# Varying a minibinder against an FMN-binding protein

The target is a pyridoxamine 5'-phosphate oxidase-related FMN-binding protein from Herpetosiphon.

Target sequence: MQDQTTTQQNISKVAEQLKGFKLAMLTTVASDNSLHSRPMVVQQKEFDGDLWFMTGRDSGKIAELSQSKQVNVAFVDVDDSRYVSLSGTGQIVDDRAKIKELWTPLAKAWFKDENDPNIVLIKVEPQIVEYWDTPNSTFVQVAGFLSALVTGERPEIGEHGKVKL

Starting binder: GKFDKKYLLSYLDYILELFVKIKDKEKIFKALDLYAEYEQNPKLDSDEIDKKIDKLADIAWDKYKEELKKRKFFKILEYSYQ

Computed backbone of the complex, before any changes:
Amino acid sequence: MQDQTTTQQNISKVAEQLKGFKLAMLTTVASDNSLHSRPMVVQQKEFDGDLWFMTGRDSGKIAELSQSKQVNVAFVDVDDSRYVSLSGTGQIVDDRAKIKELWTPLAKAWFKDENDPNIVLIKVEPQIVEYWDTPNSTFVQVAGFLSALVTGERPEIGEHGKVKL
Amino acid sequence: GKFDKKYLLSYLDYILELFVKIKDKEKIFKALDLYAEYEQNPKLDSDEIDKKIDKLADIAWDKYKEELKKRKFFKILEYSYQ
């Protein structure tokens, strides 16, 4: 069972790997089980345990997330040879305080202001984060220990931090 | 030059003054592009900078919305928001 100190250390490791990324690819599961991906802008300034994406209420990705919560978020920086794959769950959140925190004046072409009722958030709760900033990948498990409190099960982890399943 | 709050604030003040007089949309677009490029820079994380960018974004949104949406970073915002 992972304690709070280890979880916070893993959050800090992920936060370091995510620094400076402005763009990500969000993958959602469509109703036919196909995978759909699109670019998303990262508006949060630091990773605090969850990823947050601002989007419109009528977006197709919102409809997909309402049917299936499994997501992947991928970050790519070819120039610095940094790559991150974050797997977890996504949910639709209408939190006005969080929207205000994430708001950027650059969004005004699509939303009137931070109070625009068409704004919603996608909250991604990471379960497994894998990153490549060396010749080998490194795997960080951020969440998933609620099952350990109830069932005592753990995911299998490979030698170089890569999880295959 | 060194890219810091004082330089950015002076540039934004200059652009706001010029826009009132000459309606130079390309300088407004350039200021918004620069903000987008450096938004996560801690040296530029300032309520005063955000307020000045907000004024420029209001002008761009009112007059040049469709052209703004075609700029590179703003096109990516469109993908994210729609």

All structures and binding effects here are computed predictions, not experimental measurements.

## Round 1: D54Y + Y81F

D54Y + Y81F left a weaker predicted binder, so the starting design remained the parent, the best version so far. Binder D54, in helix 3, had formed a salt bridge with target K108. Y81, in helix 4, had hydrogen-bonded to target Q43 and nestled among M54, A107, W110 and F111. The variant could not be placed reliably, and this round could not separate the two changes.

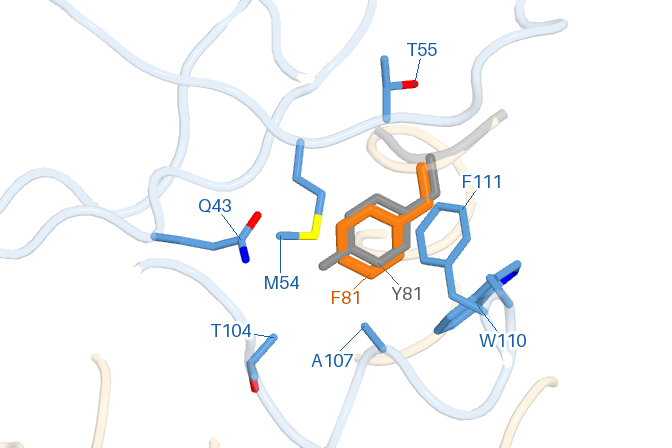
Y81F near target Q43, M54, W110 and F111, with the old side chain gray, the new one orange and target residues blue. The close-ups each come from a single predicted structure, whose polar contacts are dashed; the text goes by what most predictions agree on, which may be fewer bonds.

## Round 2: E39I

For predicted binding, E39I was highly beneficial, and the variant became the parent. The helix 2 glutamate had hydrogen-bonded to target T104, whereas isoleucine lay against target K22, whose long hydrocarbon stem can suit a nonpolar neighbor. The binder also shifted, bringing its Y38 against target K22 and its P42 against target G20 and F21. The gain may reflect this whole rearrangement.

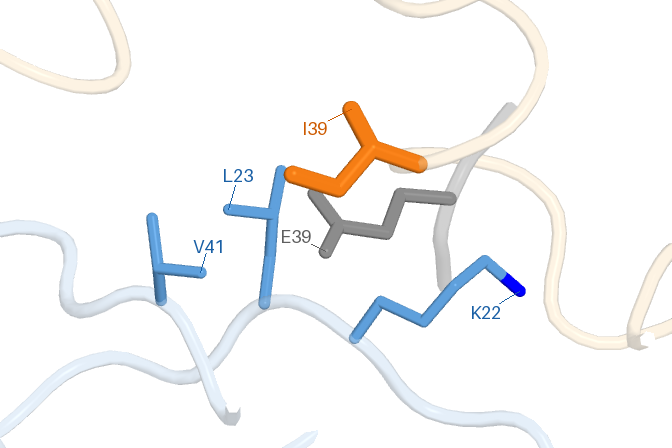
E39I near target K22, L23 and V41, with the old binder overlaid on the new pose.

## Round 3: W61L + S80F

Modelled binding strength for W61L + S80F was far lower than for the parent. In helix 3, leucine kept the tryptophan's contacts with target K108 and A109 and added L106, but lost a hydrogen bond to the P105 backbone. In helix 4, phenylalanine gave up the serine's hydrogen bonds to target V41, T55 and K61. Either change could have been responsible.

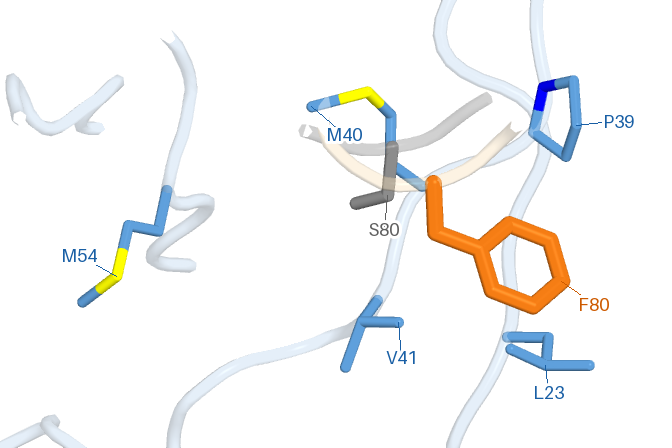
S80F among target L23, P39, M40 and V41.

## Round 4: S80L

With S80L alone, affinity was expected to fall sharply. Leucine touched target L23, P39 and V41, but had no hydroxyl to bond to the V41 backbone. Its own backbone also let go of target T55 and K61, suggesting that a bulky side chain kept this end of the helix from seating closely.

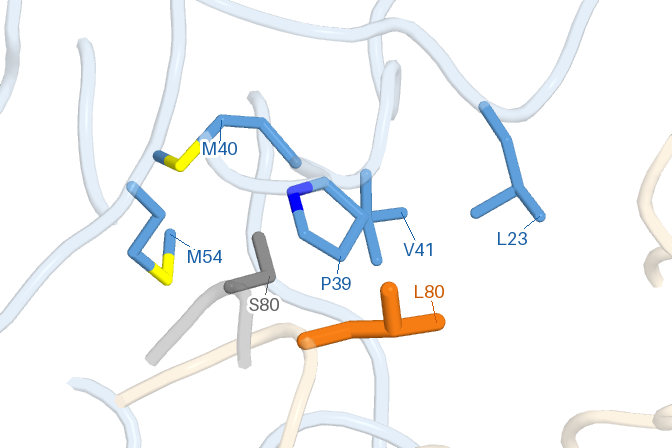
S80L beside target L23, P39, M40 and V41.

## Round 5: S80A

S80A made the design a weaker predicted binder. Alanine still touched target M40, but the serine's hydrogen bonds were gone. The penalty was milder than with leucine, so this site probably rewarded both small size and a hydroxyl.

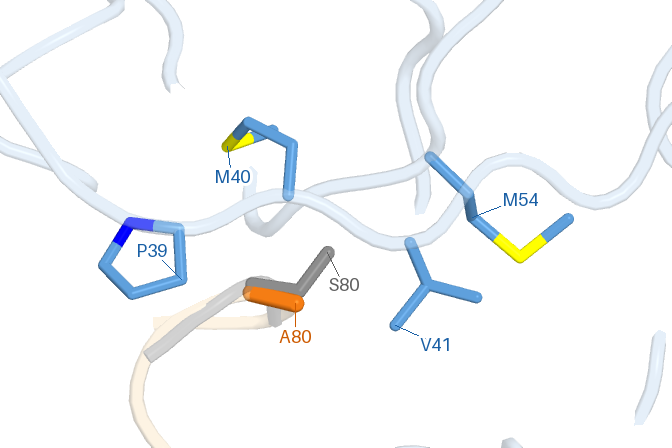
S80A with target P39, M40, V41 and M54.

## Round 6: Y81R

As far as computed binding went, Y81R was severely detrimental. The tyrosine ring had occupied a largely nonpolar pocket lined by target M54, A107, W110 and F111. A flexible, charged arginine was probably a poor match there, although no dependable pose emerged to confirm this.

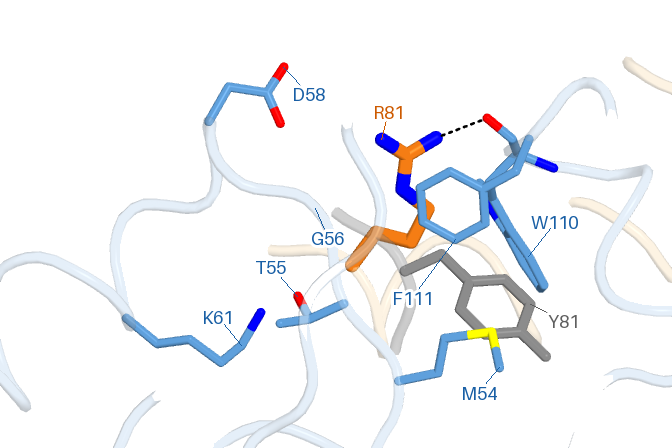
Y81R near target M54, K61, W110 and F111.

## Round 7: L18N

Predicted binding strength for L18N was far higher than for the parent, and the change was carried forward. Neither residue at this helix 1 position made lasting contact with the target. Elsewhere, binder D50 gained a salt bridge to target K22 and the binder's D58 backbone bonded to target K108, while binder W61 lost its bond to target P105. The effect appeared indirect, and the contacts did not explain its size.

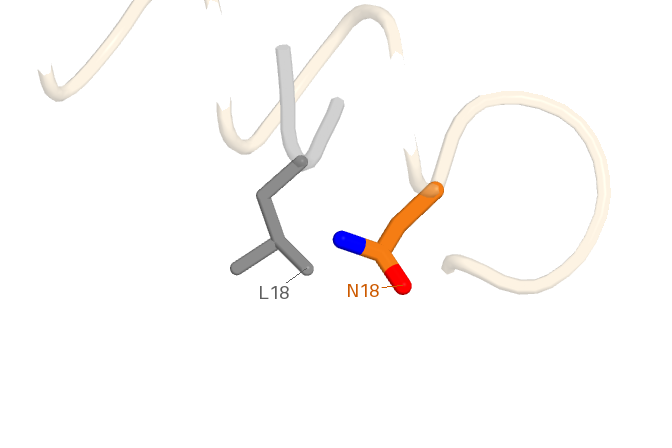
L18N, with the old binder overlaid on the new pose and no target residue near enough to draw.

## Round 8: D50E + W61Q

With D50E + W61Q, affinity was predicted to decrease. Binder E50 preserved the salt bridges to target K22 and K45. Q61 traded the tryptophan's packing against target K108 and A109 for hydrogen bonds to the P105 and A109 backbones, and binder D62 lost its salt bridge to target K108. The new polar bonds may not have repaid the lost packing, though neither change was isolated here.

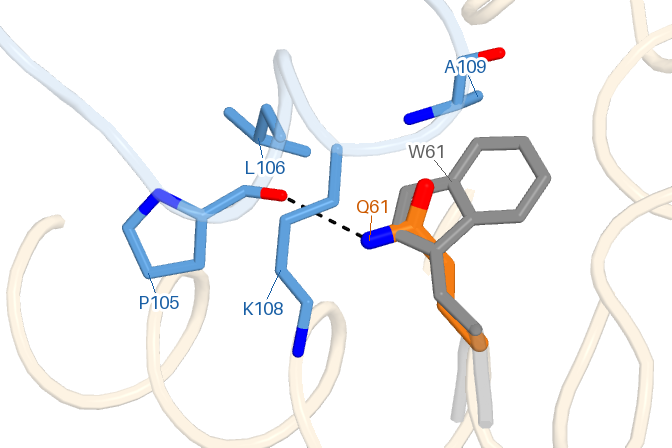
W61Q beside target P105, L106, K108 and A109.

## Round 9: Y81F

Y81F alone left an about equally good predicted binder and was not kept. Phenylalanine lost the hydrogen bond to target Q43, but filled the same pocket and retained the backbone bond to target G56. The ring apparently mattered more than its hydroxyl. That cast suspicion on D54Y in round 1, albeit in a different parent.

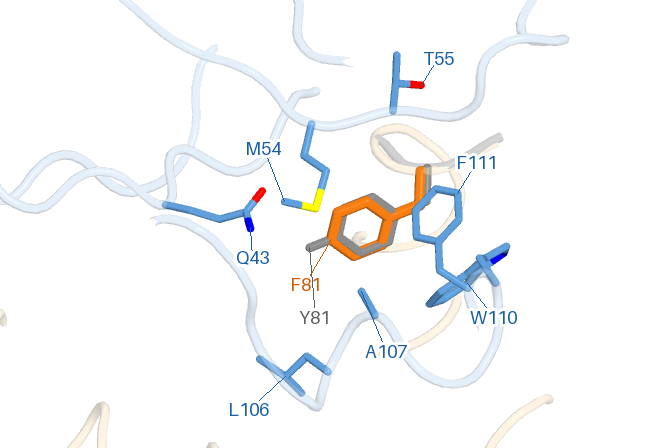
Y81F among target Q43, M54, A107, W110 and F111.

## Round 10: P42M

For modelled binding, P42M was detrimental. The proline, in the loop between helices 2 and 3, had rested against target G20, F21 and D77, while methionine only grazed D77 and D79. Neighboring contacts rearranged too, suggesting that proline's rigid ring helped shape the loop.

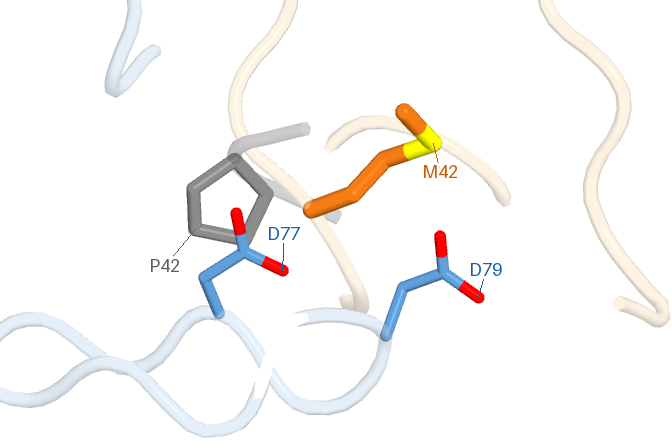
P42M near target D77 and D79, with the old binder overlaid on the new pose.

## Round 11: P42V

Computed binding strength for P42V was lower than for the parent. Valine settled against target D79, abandoning the proline's patch, and binder Y35 and Y38 lost their respective contacts with target L106 and K22. As with methionine, nonpolar character alone did not seem to replace proline's shape.

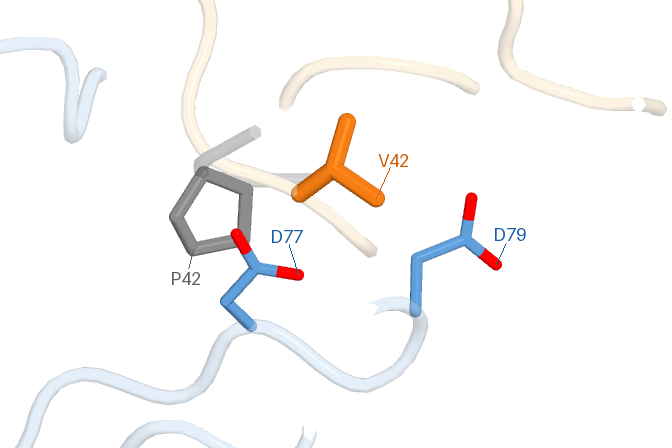
P42V near target D77 and D79, with the old binder superimposed on the new pose.

## Round 12: L32A

With L32A, affinity was expected to stay about the same, and the parent was retained. This helix 2 leucine had only brushed target L106, so there was probably little to lose when alanine fell out of reach.

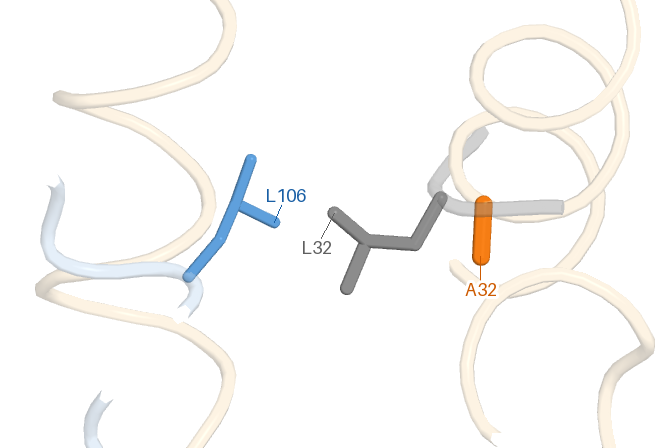
L32A and target L106.

## Round 13: D50V

D50V left the design a weaker predicted binder. The helix 3 aspartate had formed salt bridges with target K22 and K45, while valine barely reached K22. Losing the negative charge beside these lysines was the likely cost.

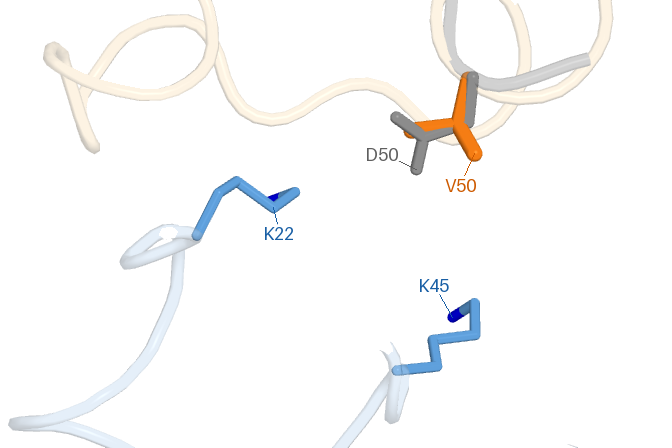
D50V near target K22 and K45.

## Round 14: L32F + W61I

As far as predicted binding went, L32F + W61I was beneficial, and both changes entered the parent. Binder F32 packed against target L106, which leucine had only skimmed. I61 also reached target L106 while keeping K108 and A109, and binder N41 gained hydrogen bonds to the target's V78 and D79 backbones. Better nonpolar cover for L106 plausibly helped, but neither change could be credited alone.

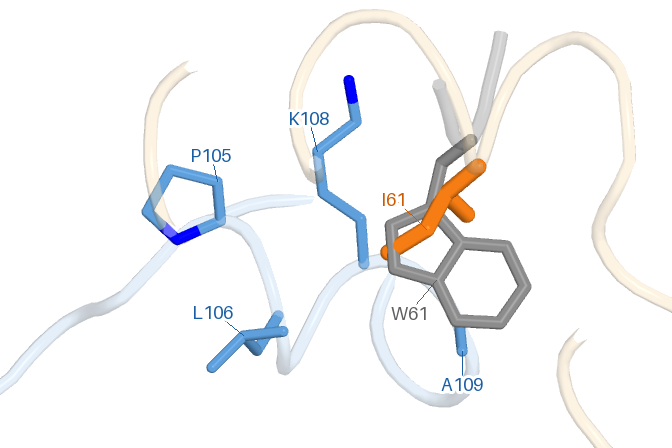
W61I beside target P105, L106, K108 and A109.

## Round 15: D47E

Modelled binding strength for D47E was roughly level with the parent, which stayed in place. The longer glutamate lost this helix 3 position's salt bridge to target K45. That link seemed dispensable, perhaps because binder D50 paired with the same lysine.

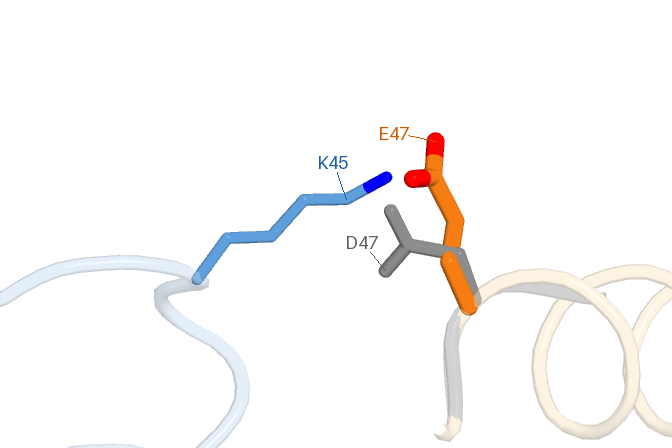
D47E and target K45.

## Round 16: D50E

With D50E, affinity was predicted to hold about steady, and the change was not adopted. Glutamate kept the salt bridge to target K22 but not K45. Set beside D50V, this suggested that charge mattered more than length. It also pointed toward W61Q as the liability in round 8, although the parent had since changed.

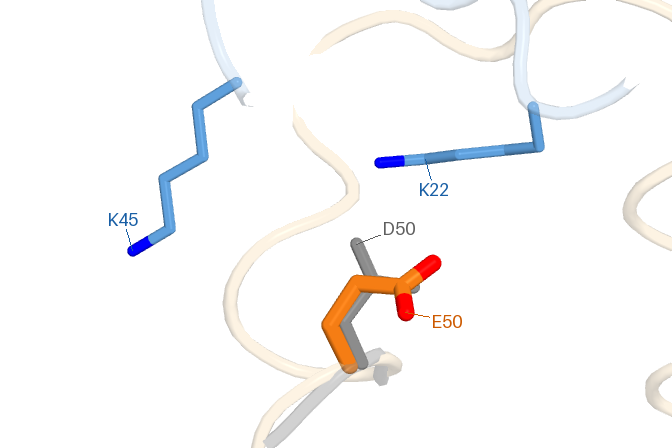
D50E near target K22 and K45.

## Round 17: K43L

K43L left a comparable predicted binder and was not carried forward. This loop residue exchanged a backbone hydrogen bond with target G20 for packing against target D80. Binder N41 lost its hydrogen bonds to target V78 and D79, while binder D45 gained a salt bridge to target K22. The gains and losses may have cancelled.

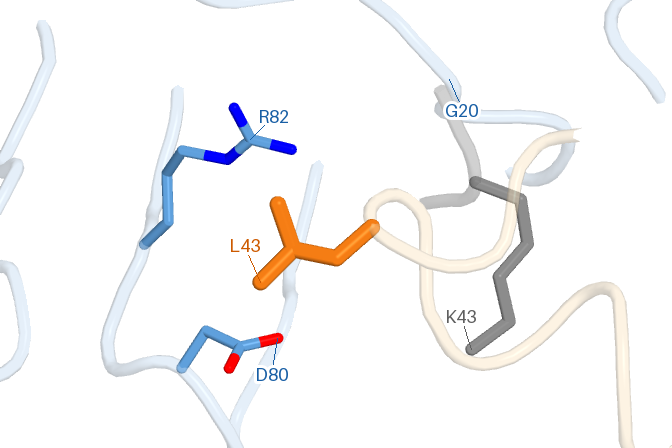
K43L near target G20, D80 and R82.

## Round 18: K65L

For computed binding, K65L was essentially neutral, so the parent stood. Both side chains leaned from helix 3 onto target A109, a contact that apparently needed a hydrocarbon surface rather than a charge.

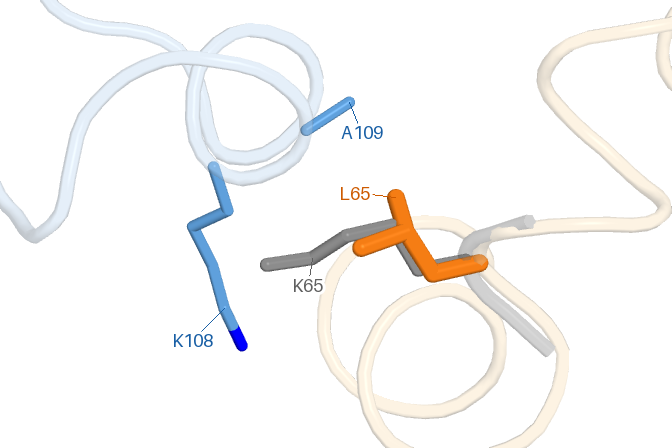
K65L beside target K108 and A109.

## The best design

The best design came from round 14 and carried L18N + L32F + E39I + W61I. Its predicted binding was far better than the starting design's, and its interface was modelled with confidence.

Final binder: GKFDKKYLLSYLDYILENFVKIKDKEKIFKAFDLYAEYIQNPKLDSDEIDKKIDKLADIAIDKYKEELKKRKFFKILEYSYQ

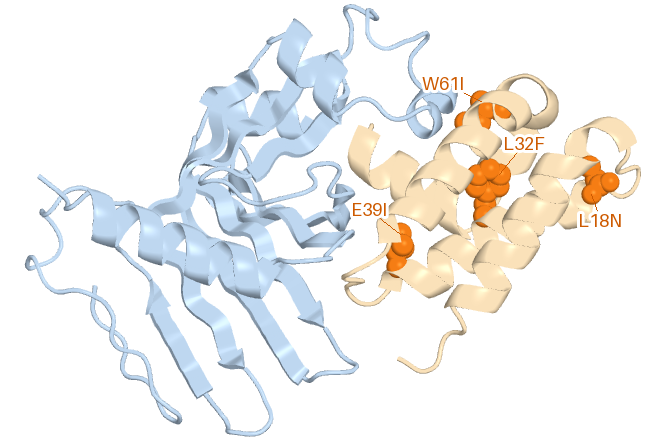
The final complex, with the target pale blue, the binder pale orange and side chains that differ from the start as orange spheres.

## What this target wants from a binder

The predictions favor a close fit at the end of binder helix 4. Position 80 prefers serine, small and able to bond to the target's V41 backbone. Position 81 wants an aromatic ring, either tyrosine or phenylalanine, for the pocket formed by target M54, A107, W110 and F111.

Around target G20 to L23, they favor isoleucine at binder position 39, proline at 42, and either acidic residue at 50 to pair with target K22. Around target L106, they favor the nonpolar binder pair F32 and I61, tested only together. Away from the interface, asparagine is strongly preferred over leucine at binder position 18, for unclear reasons.

The predictions argue against bulk or a missing hydroxyl at binder position 80, arginine at 81, methionine or valine at 42, and losing the charge at 50. Tyrosine at 54 and glutamine at 61 also look unfavorable, though that evidence is indirect.